Antibody design against a DRBM domain-containing protein

The target, a DRBM domain-containing protein from Pleosporales: MTERTRTRREPLPNLRGEDETEIQLLTQLIESGAWMLSPLRPPTCVIGRIPPEEVTDGGPKYCVSLYSMGNGGVKGLDSGPKHGLTRKEALSKLLFQVETELGRMMITDKREKREREEVRDREERRAGGSGNN

The starting antibody Fv, with heavy (H:) and light (L:) chains each numbered sequentially: VH: DVQLVESGGGLVQPGGSRKLSCAASGFTDDYYGSHWVRQAPEKGLEWVAYINYDGSYKYYADTVKGRFTISRDNPKNTLFLQMTSLRSEDTAMYYCARPNSESLILLGSRLVWGAGTTVTVSS VL: DIQLTQSPASLAVSLGQRVTISCRASESDGLPGFVEIQWYQQKPGQPPKLLIYAEKILASGVPARFSGSGSGTDFSLNIHPVEEDDIAMYFCQQEFGFRLTFGGGTKLEIK

Modelled complex:
């Protein structure tokens, strides 16, 4: 017995695929990783469909991107968009990029870089400075 | 219309320093990262550096790491490249590039470029 | 770590002919199937202008005589028919980890 609502409705496409659980997991992994890259603004992974008139033969149908939503409005986090024929393909590209950037950050010692910048900012303020460059 | 304008180039001796600027106008916000890309005479394009929207992350090409520093002043919509210990191979047209913020879905794939500023390192 | 190898380095064709410019992504220790290829046109004295992104999507305002093809590691830019306005340098480009990589470029001239 199929669900009555789905079997009796007009032929609207099923926008959720058989891989919906996997799509949700990929999205959560991307957002969790991206949070570490920009903890000031929690990231949201958004999946878009490329408008049908923009879809080329054999070209991508989906795009994914990271945004930060907050009191200051919508911000892009520069981790997208990625494109694919499927949501999984597009999300996999974005996840791979996020994981690679996390690995790079862990190796590069982000803490020491931030501390140097904080010392510089204090010195500008002590100099009475609006010394923007 | 969105626009990026580089400045600060010129002739400099080996070992010298230069600070390039990139002024942005017409963008609806400053929430995106920016790149410096250079092109040596009769050569291709070479990525130089990246800075994210608030300056918390910076990345450099191996050829410039330790000598160049990217920075930004968001209130003034200005991107900078501080270059030190300049070498003859740093001679190039320097471009700034960043995403166009008019289309949230197409960000990252669609860079807007400035017209460039030339740095010549010669003795 | 991804290298983009373009060919040919230059070519000259007659107006109205078809041009195919190739770009190969090479990664000795990576996952090249994760790259997305953009194509740029650069006229003398001008910055690069985006033609195609994500291998096959035409940028706004770009004539339909430009098209992209390929997947995986081998990509192409096609121009048909070639017009005089198409005299330029052409570059393939990819972005990974906020780092940009460019092909070496292809100079297109009209005979």
């Amino acid at each position: 017995m199929t669900e009555r609502t789905r079997t009796r409705r007009e032929p609207l496409p099923n926008l959720r695929g058989e891989d919906e659980t996997e799509i949700q997991l990929l999205t959560q992994l991307i957002e969790s990783g991206a949070w570490m890259l920009s903890p000031l603004r929690p990231p949201t992974c958004v999946i878009g469909r490329i408008p049908p008139e923009e879809v080329t033969d054999g070209g991508p149908k989906y795009c994914v991107s990271l945004y930060s939503m907050g009191n200051g409005g919508v911000k892009g986090l520069d981790s997208g968009p990625k494109h694919g024929l499927t949501r999984k393909e597009a999300l996999s590209k974005l996840l791979f990029q996020v994981e690679t950037e996390l690995g790079r950050m862990m190796i590069t010692d982000k803490r020491e870089k931030r501390e140097r910048e904080e010392v510089r900012d204090r010195e500008e303020r002590r100099a009475g400075g609006s010394g923007n460059n | 219309d969105v626009q990026l304008v580089e400045s600060g180039g010129g002739l400099v001796q080996p070992g010298g320093s230069r600070k390039l600027s990139c002024a942005a106008s017409g963008f609806t916000d400053d929430y995106y990262g920016s790149h410096w890309v250079r092109q040596a005479p009769e050569k291709g394009l070479e990525w130089v550096a990246y800075i994210n929207y608030d300056g918390s992350y910076k990345y450099y090409a191996d050829t410039v790491k330790g000598r160049f520093t990217i920075s930004r002043d968001n209130p003034k919509n200005t991107l900078f490249l501080q270059m030190t210990s300049l070498r003859s191979e740093d001679t190039a047209m320097y471009y700034c590039a960043r995403p166009n913020s008019e289309s949230l879905i197409l960000l990252g794939s669609r860079l807007v470029w400035g017209a460039g500023t030339t740095v010549t390192v010669s003795s | 770590d991804i290298q983009l190898t373009q060919s040919p380095a230059s070519l000259a064709v007659s107006l109205g002919q078809r041009v195919t410019i190739s770009c190969r992504a090479s990664e000795s220790d990576g996952l090249p199937g994760f790259v997305e290829i953009q194509w740029y046109q650069q006229k003398p004295g001008q910055p690069p202008k985006l033609l195609i992104y994500a291998e096959k999507i035409l940028a706004s305002g770009v004539p339909a005589r430009f098209s992209g093809s390929g997947s995986g590691t081998d990509f192409s830019l096609n121009i048909h028919p070639v017009e005089e306005d198409d005299i330029a340098m052409y570059f393939c480009q990819q972005e990974f980890g906020f780092r940009l990589t460019f092909g070496g470029g292809t100079k297109l001239e009209i005979k």

Every structure and outcome here is computed, and none is measured.

Design 1. Q: L:E95 in CDR-L3 forms a salt bridge with target K82. What does E to Q at position 95 do?

A: Predicted binding is about the same, so the starting design stays. The salt bridge gives way to a backbone hydrogen bond with K82, which suggests that this charge is dispensable.

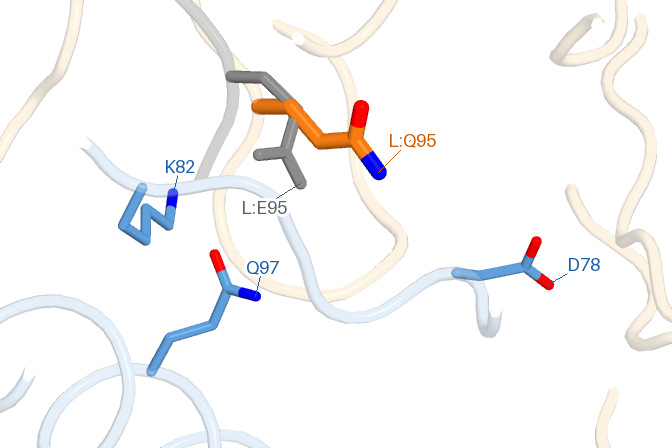
E to Q at L:95 near target D78, K82 and Q97, with the old side chain gray, the new one orange and target residues blue. In every panel, a dashed line is a polar contact in that particular model; the discussion ignores those that don't recur across predictions.

Design 2. Q: L:F34 in CDR-L1 lies against target K93 and F96. What follows from F to E at position 34?

A: The design is predicted to bind worse and is dropped. It cannot be placed reliably on the target, so its contacts are unknown. A carboxylate is probably a poor substitute for a ring against F96 and the hydrocarbon stem of K93.

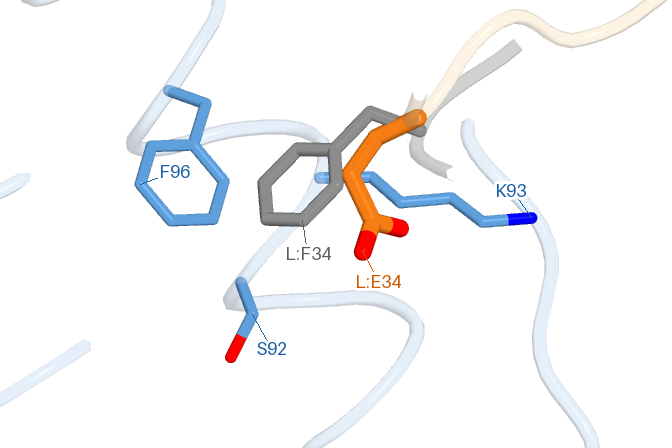
F to E at L:34, with target S92, K93 and F96.

Design 3. Q: L:F98 in CDR-L3 rests on target D78, S79 and E101. How does F to R at position 98 fare?

A: Predicted binding hardly changes, and the substitution is not kept. Arginine forms a salt bridge with E101 and a hydrogen bond to the D78 backbone. The antibody shifts, and H:G33 and H:Y50 lose their hydrogen bonds to D78, so gains and losses may cancel.

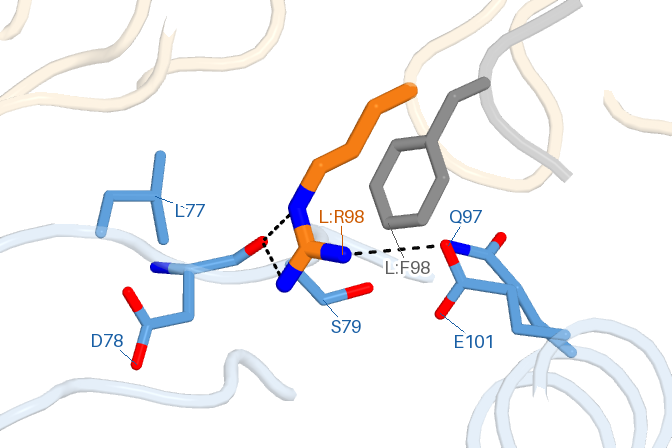
F to R at L:98, with target L77, D78, S79, Q97 and E101.

Design 4. Q: H:Y53 in CDR-H2 hydrogen-bonds to target S38. What happens with Y to Q at position 53?

A: The design is an equally good predicted binder, and tyrosine stays. Glutamine only grazes target G76, L77 and D78, so the bond to S38 seems to matter little in this arrangement.

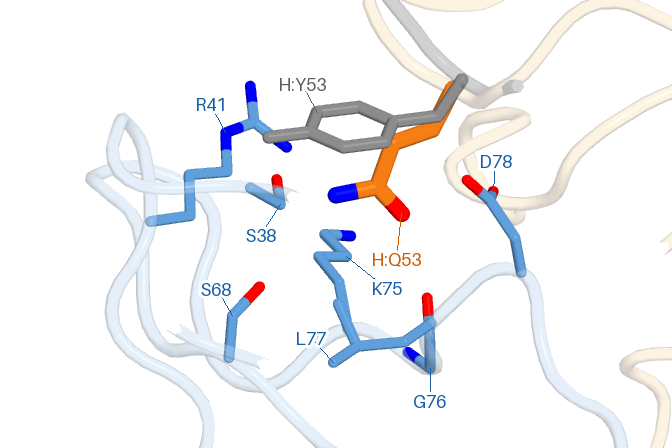
Y to Q at H:53, with target S38, R41, S68 and K75 to D78.

Design 5. Q: H:Y50 in CDR-H2 packs against target D78 and hydrogen-bonds to it. What comes of Y to L at position 50?

A: It is predicted to leave binding much as it is, and is set aside. Leucine makes no lasting contact with the target, while H:L104 gains packing on target V74. A hydrogen bond may add little when water can satisfy the aspartate instead.

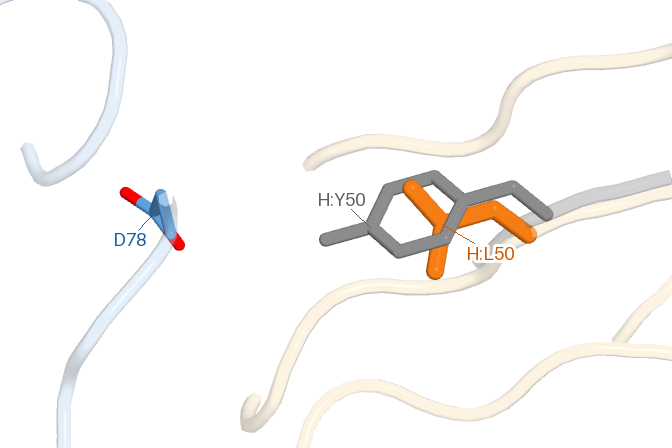
Y to L at H:50, with target D78.

Design 6. Q: L:E36 in CDR-L1 packs against target K82, H83 and K93, hydrogen-bonds to the H83 backbone and side chain, and forms a salt bridge with K93. What does E to L at position 36 do?

A: It is predicted to diminish binding greatly and is discarded. No dependable arrangement of the complex emerges. Leucine can neither accept hydrogen bonds with its side chain nor balance a positive charge, which likely leaves this basic patch without a partner.

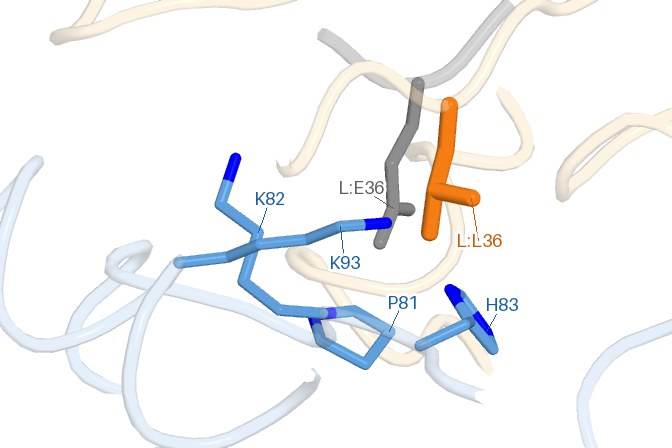
E to L at L:36, overlaid on the earlier design's pose, with target P81, K82, H83 and K93.

Design 7. Q: H:L106 in CDR-H3 has no persistent contact with the target. How does L to R at position 106 turn out?

A: Predicted binding is essentially unchanged, so the starting design remains the best design so far. The new residue hydrogen-bonds through its backbone to target Y67 and also bonds to the backbone of target G80. These bonds may only repay the cost of taking polar groups out of water.

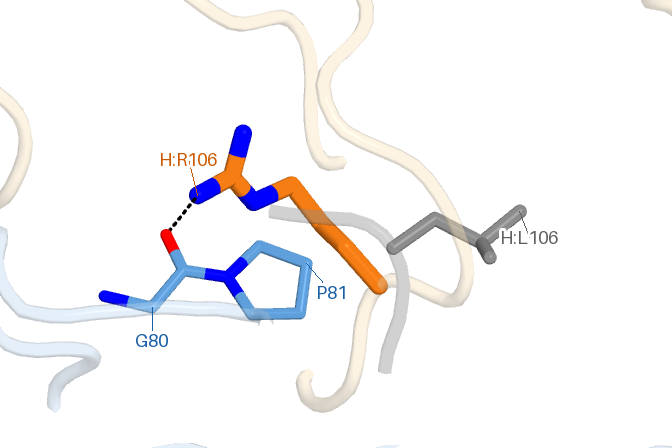
L to R at H:106, with target G80 and P81.

Design 8. Q: L:I57 in CDR-L2 sits against target P60. What is the effect of I to F at position 57?

A: The design is a poorer predicted binder and is not kept. The ring covers target G59 as well as P60, but H:G33 and H:Y50 lose their bonds to target D78. Design 3 loses these too without penalty, so the contacts do not clearly explain the result.

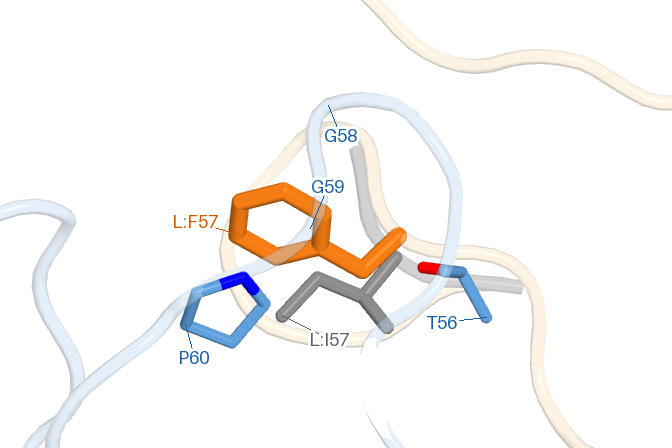
I to F at L:57, with the old binder overlaid on the new pose and target T56, G58, G59 and P60 drawn.

Design 9. Q: L:G97 in CDR-L3 only brushes target Q97, E101 and R104. What happens with G to F at position 97?

A: The design is predicted to bind more tightly and becomes the best design so far. The new residue packs against target L37, S79, Q97, V98 and E101, and its backbone hydrogen-bonds to Q97. The antibody shifts, giving up hydrogen bonds to target D78 and M36, while H:Y31 and H:Y32 engage target L77 and H:D54 forms a salt bridge with target R41. The ring probably fills a partly hydrophobic space that glycine leaves empty.

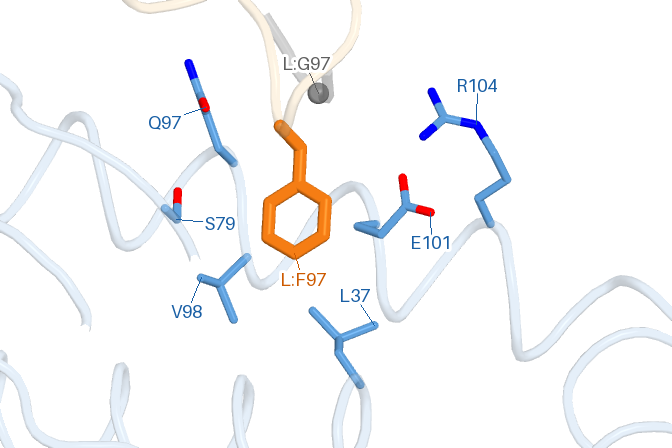
G to F at L:97, with target L37, S79, Q97, V98, E101 and R104.

Design 10. Q: With L:F97 carried forward, H:L106 lightly touches target I50, P51 and C63. What does L to G at position 106 do?

A: Predicted binding stays level, and leucine is retained. Glycine holds no contact with the target. Since arginine is also neutral here, this side chain appears to contribute little.

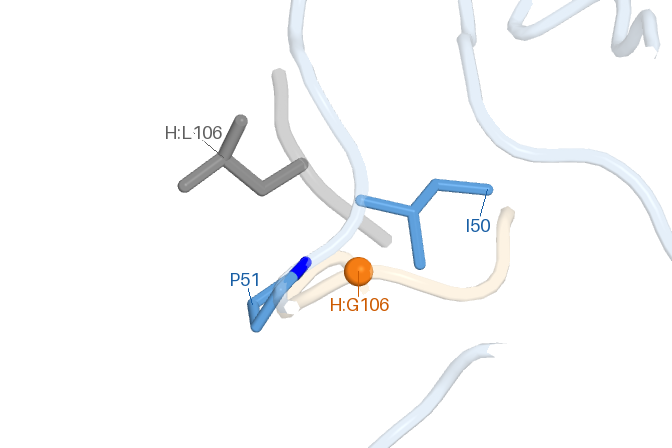
L to G at H:106, with the old binder overlaid on the new pose and target I50 and P51 drawn.

Design 11. Q: H:G108 in CDR-H3 skims target P81 and H83. How does G to V at position 108 fare?

A: It is predicted to boost binding and joins L:F97 in the best design so far. Valine also only skims those residues, so its own contacts do not explain the gain. Elsewhere, H:Y53 gains a hydrogen bond to target S68, and H:Y31 moves from target K75 to V74. A branched residue may restrict the loop to a useful shape.

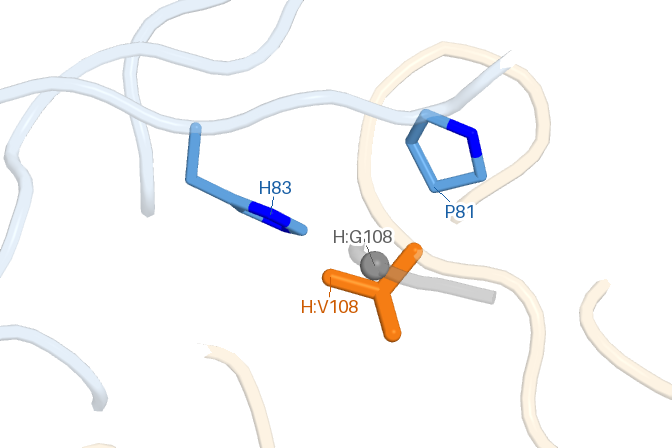
G to V at H:108, with target P81 and H83.

Design 12. Q: H:L107 in CDR-H3 packs against target C63. What follows from L to I at position 107?

A: The design is predicted to bind about as well and is not adopted. Isoleucine makes only glancing contact with target E54, C63 and H83, suggesting that a close fit to C63 is not essential.

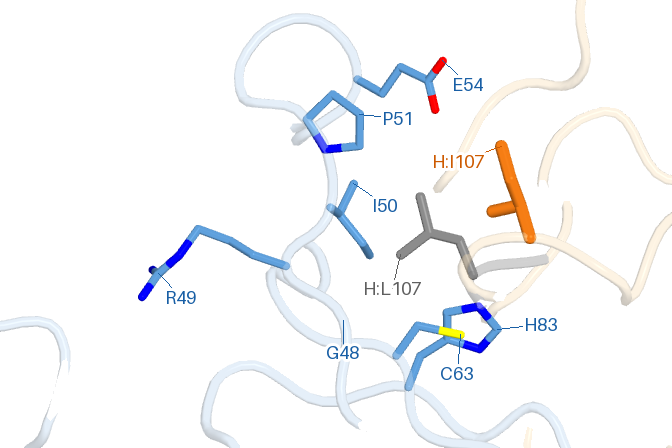
L to I at H:107, with target G48 to P51, E54, C63 and H83.

Design 13. Q: H:R110 in CDR-H3 makes no sustained contact with the target. What comes of R to Q at position 110?

A: There is no real change in predicted binding, and arginine stays. Glutamine also stays clear of the target, which probably explains why the charge matters so little.

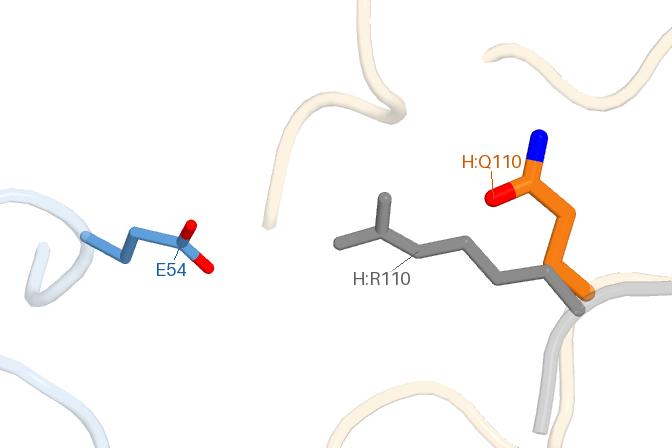
R to Q at H:110, with target E54.

Design 14. Q: L:E36 still contacts target K82, H83 and K93, with the same hydrogen bonds and salt bridge. What does E to L at position 36 do alongside L:F97 and H:V108?

A: The design is predicted to bind far more weakly and is dropped. Again the antibody has no reliable placement. The gains elsewhere apparently cannot replace this polar anchor.

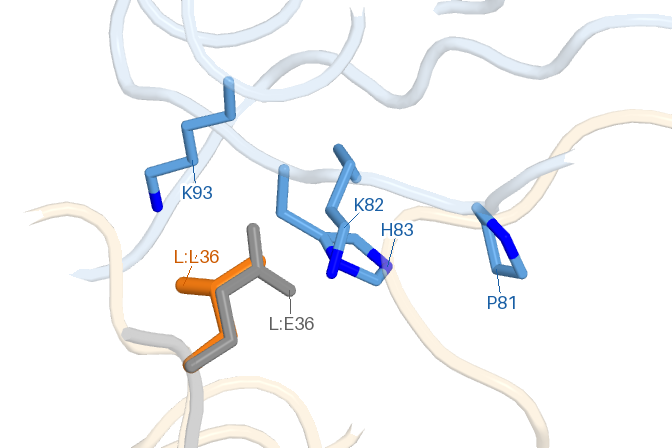
E to L at L:36, overlaid on the earlier design's pose, with target P81, K82, H83 and K93.

Design 15. Q: L:F97 packs against target L37, Q97 and E101, and its backbone hydrogen-bonds to Q97. What happens with F to G at position 97, keeping H:V108?

A: The result is a much poorer predicted binder, so phenylalanine stays. Glycine scarcely reaches Q97 and E101, the antibody shifts, and H:Y31 and H:Y32 let go of target L77. The ring seems both to supply packing and to position the heavy chain.

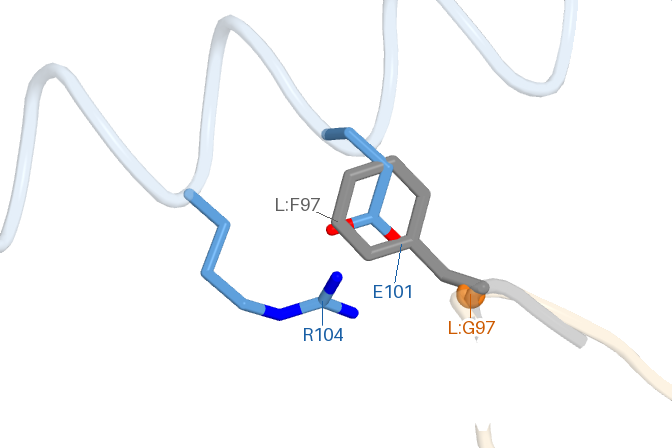
F to G at L:97, with the old binder overlaid on the new pose and target E101 and R104 drawn.

Design 11 is the best overall, carrying G to F at L:97 and G to V at H:108. It is predicted to bind far better than the starting design, with moderate confidence in the modelled interface.

Its sequence: VH: DVQLVESGGGLVQPGGSRKLSCAASGFTDDYYGSHWVRQAPEKGLEWVAYINYDGSYKYYADTVKGRFTISRDNPKNTLFLQMTSLRSEDTAMYYCARPNSESLILLVSRLVWGAGTTVTVSS VL: DIQLTQSPASLAVSLGQRVTISCRASESDGLPGFVEIQWYQQKPGQPPKLLIYAEKILASGVPARFSGSGSGTDFSLNIHPVEEDDIAMYFCQQEFFFRLTFGGGTKLEIK

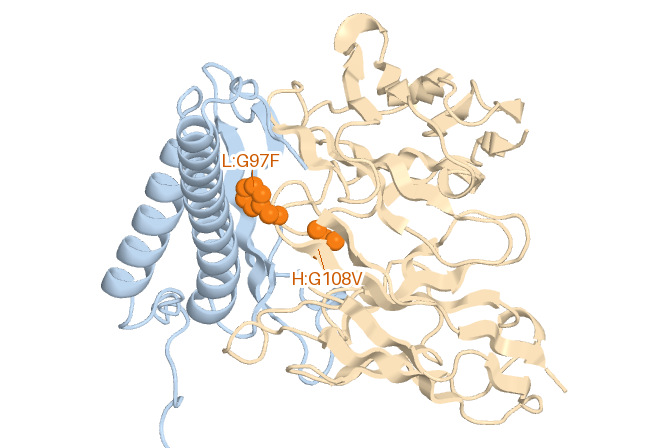
The whole final complex, with the target pale blue, the binder pale orange and side chains that differ from the start as orange spheres.

For this target, the predictions favor a light chain that combines a polar anchor with aromatic packing. They favor glutamate at L:36 against target H83 and K93, phenylalanine at L:97 against target L37, Q97 and E101, and phenylalanine at L:34 against target K93 and F96. In the heavy chain they favor valine over glycine at H:108, possibly for loop shape.

The substitutions tried at L:95, L:98, H:50, H:53, H:106, H:107 and H:110 make little predicted difference, although H:Y53 is tested only before it gains its broader contacts in the final complex. The predictions argue against leucine at L:36, glycine at L:97, glutamate at L:34 and phenylalanine in place of isoleucine at L:57.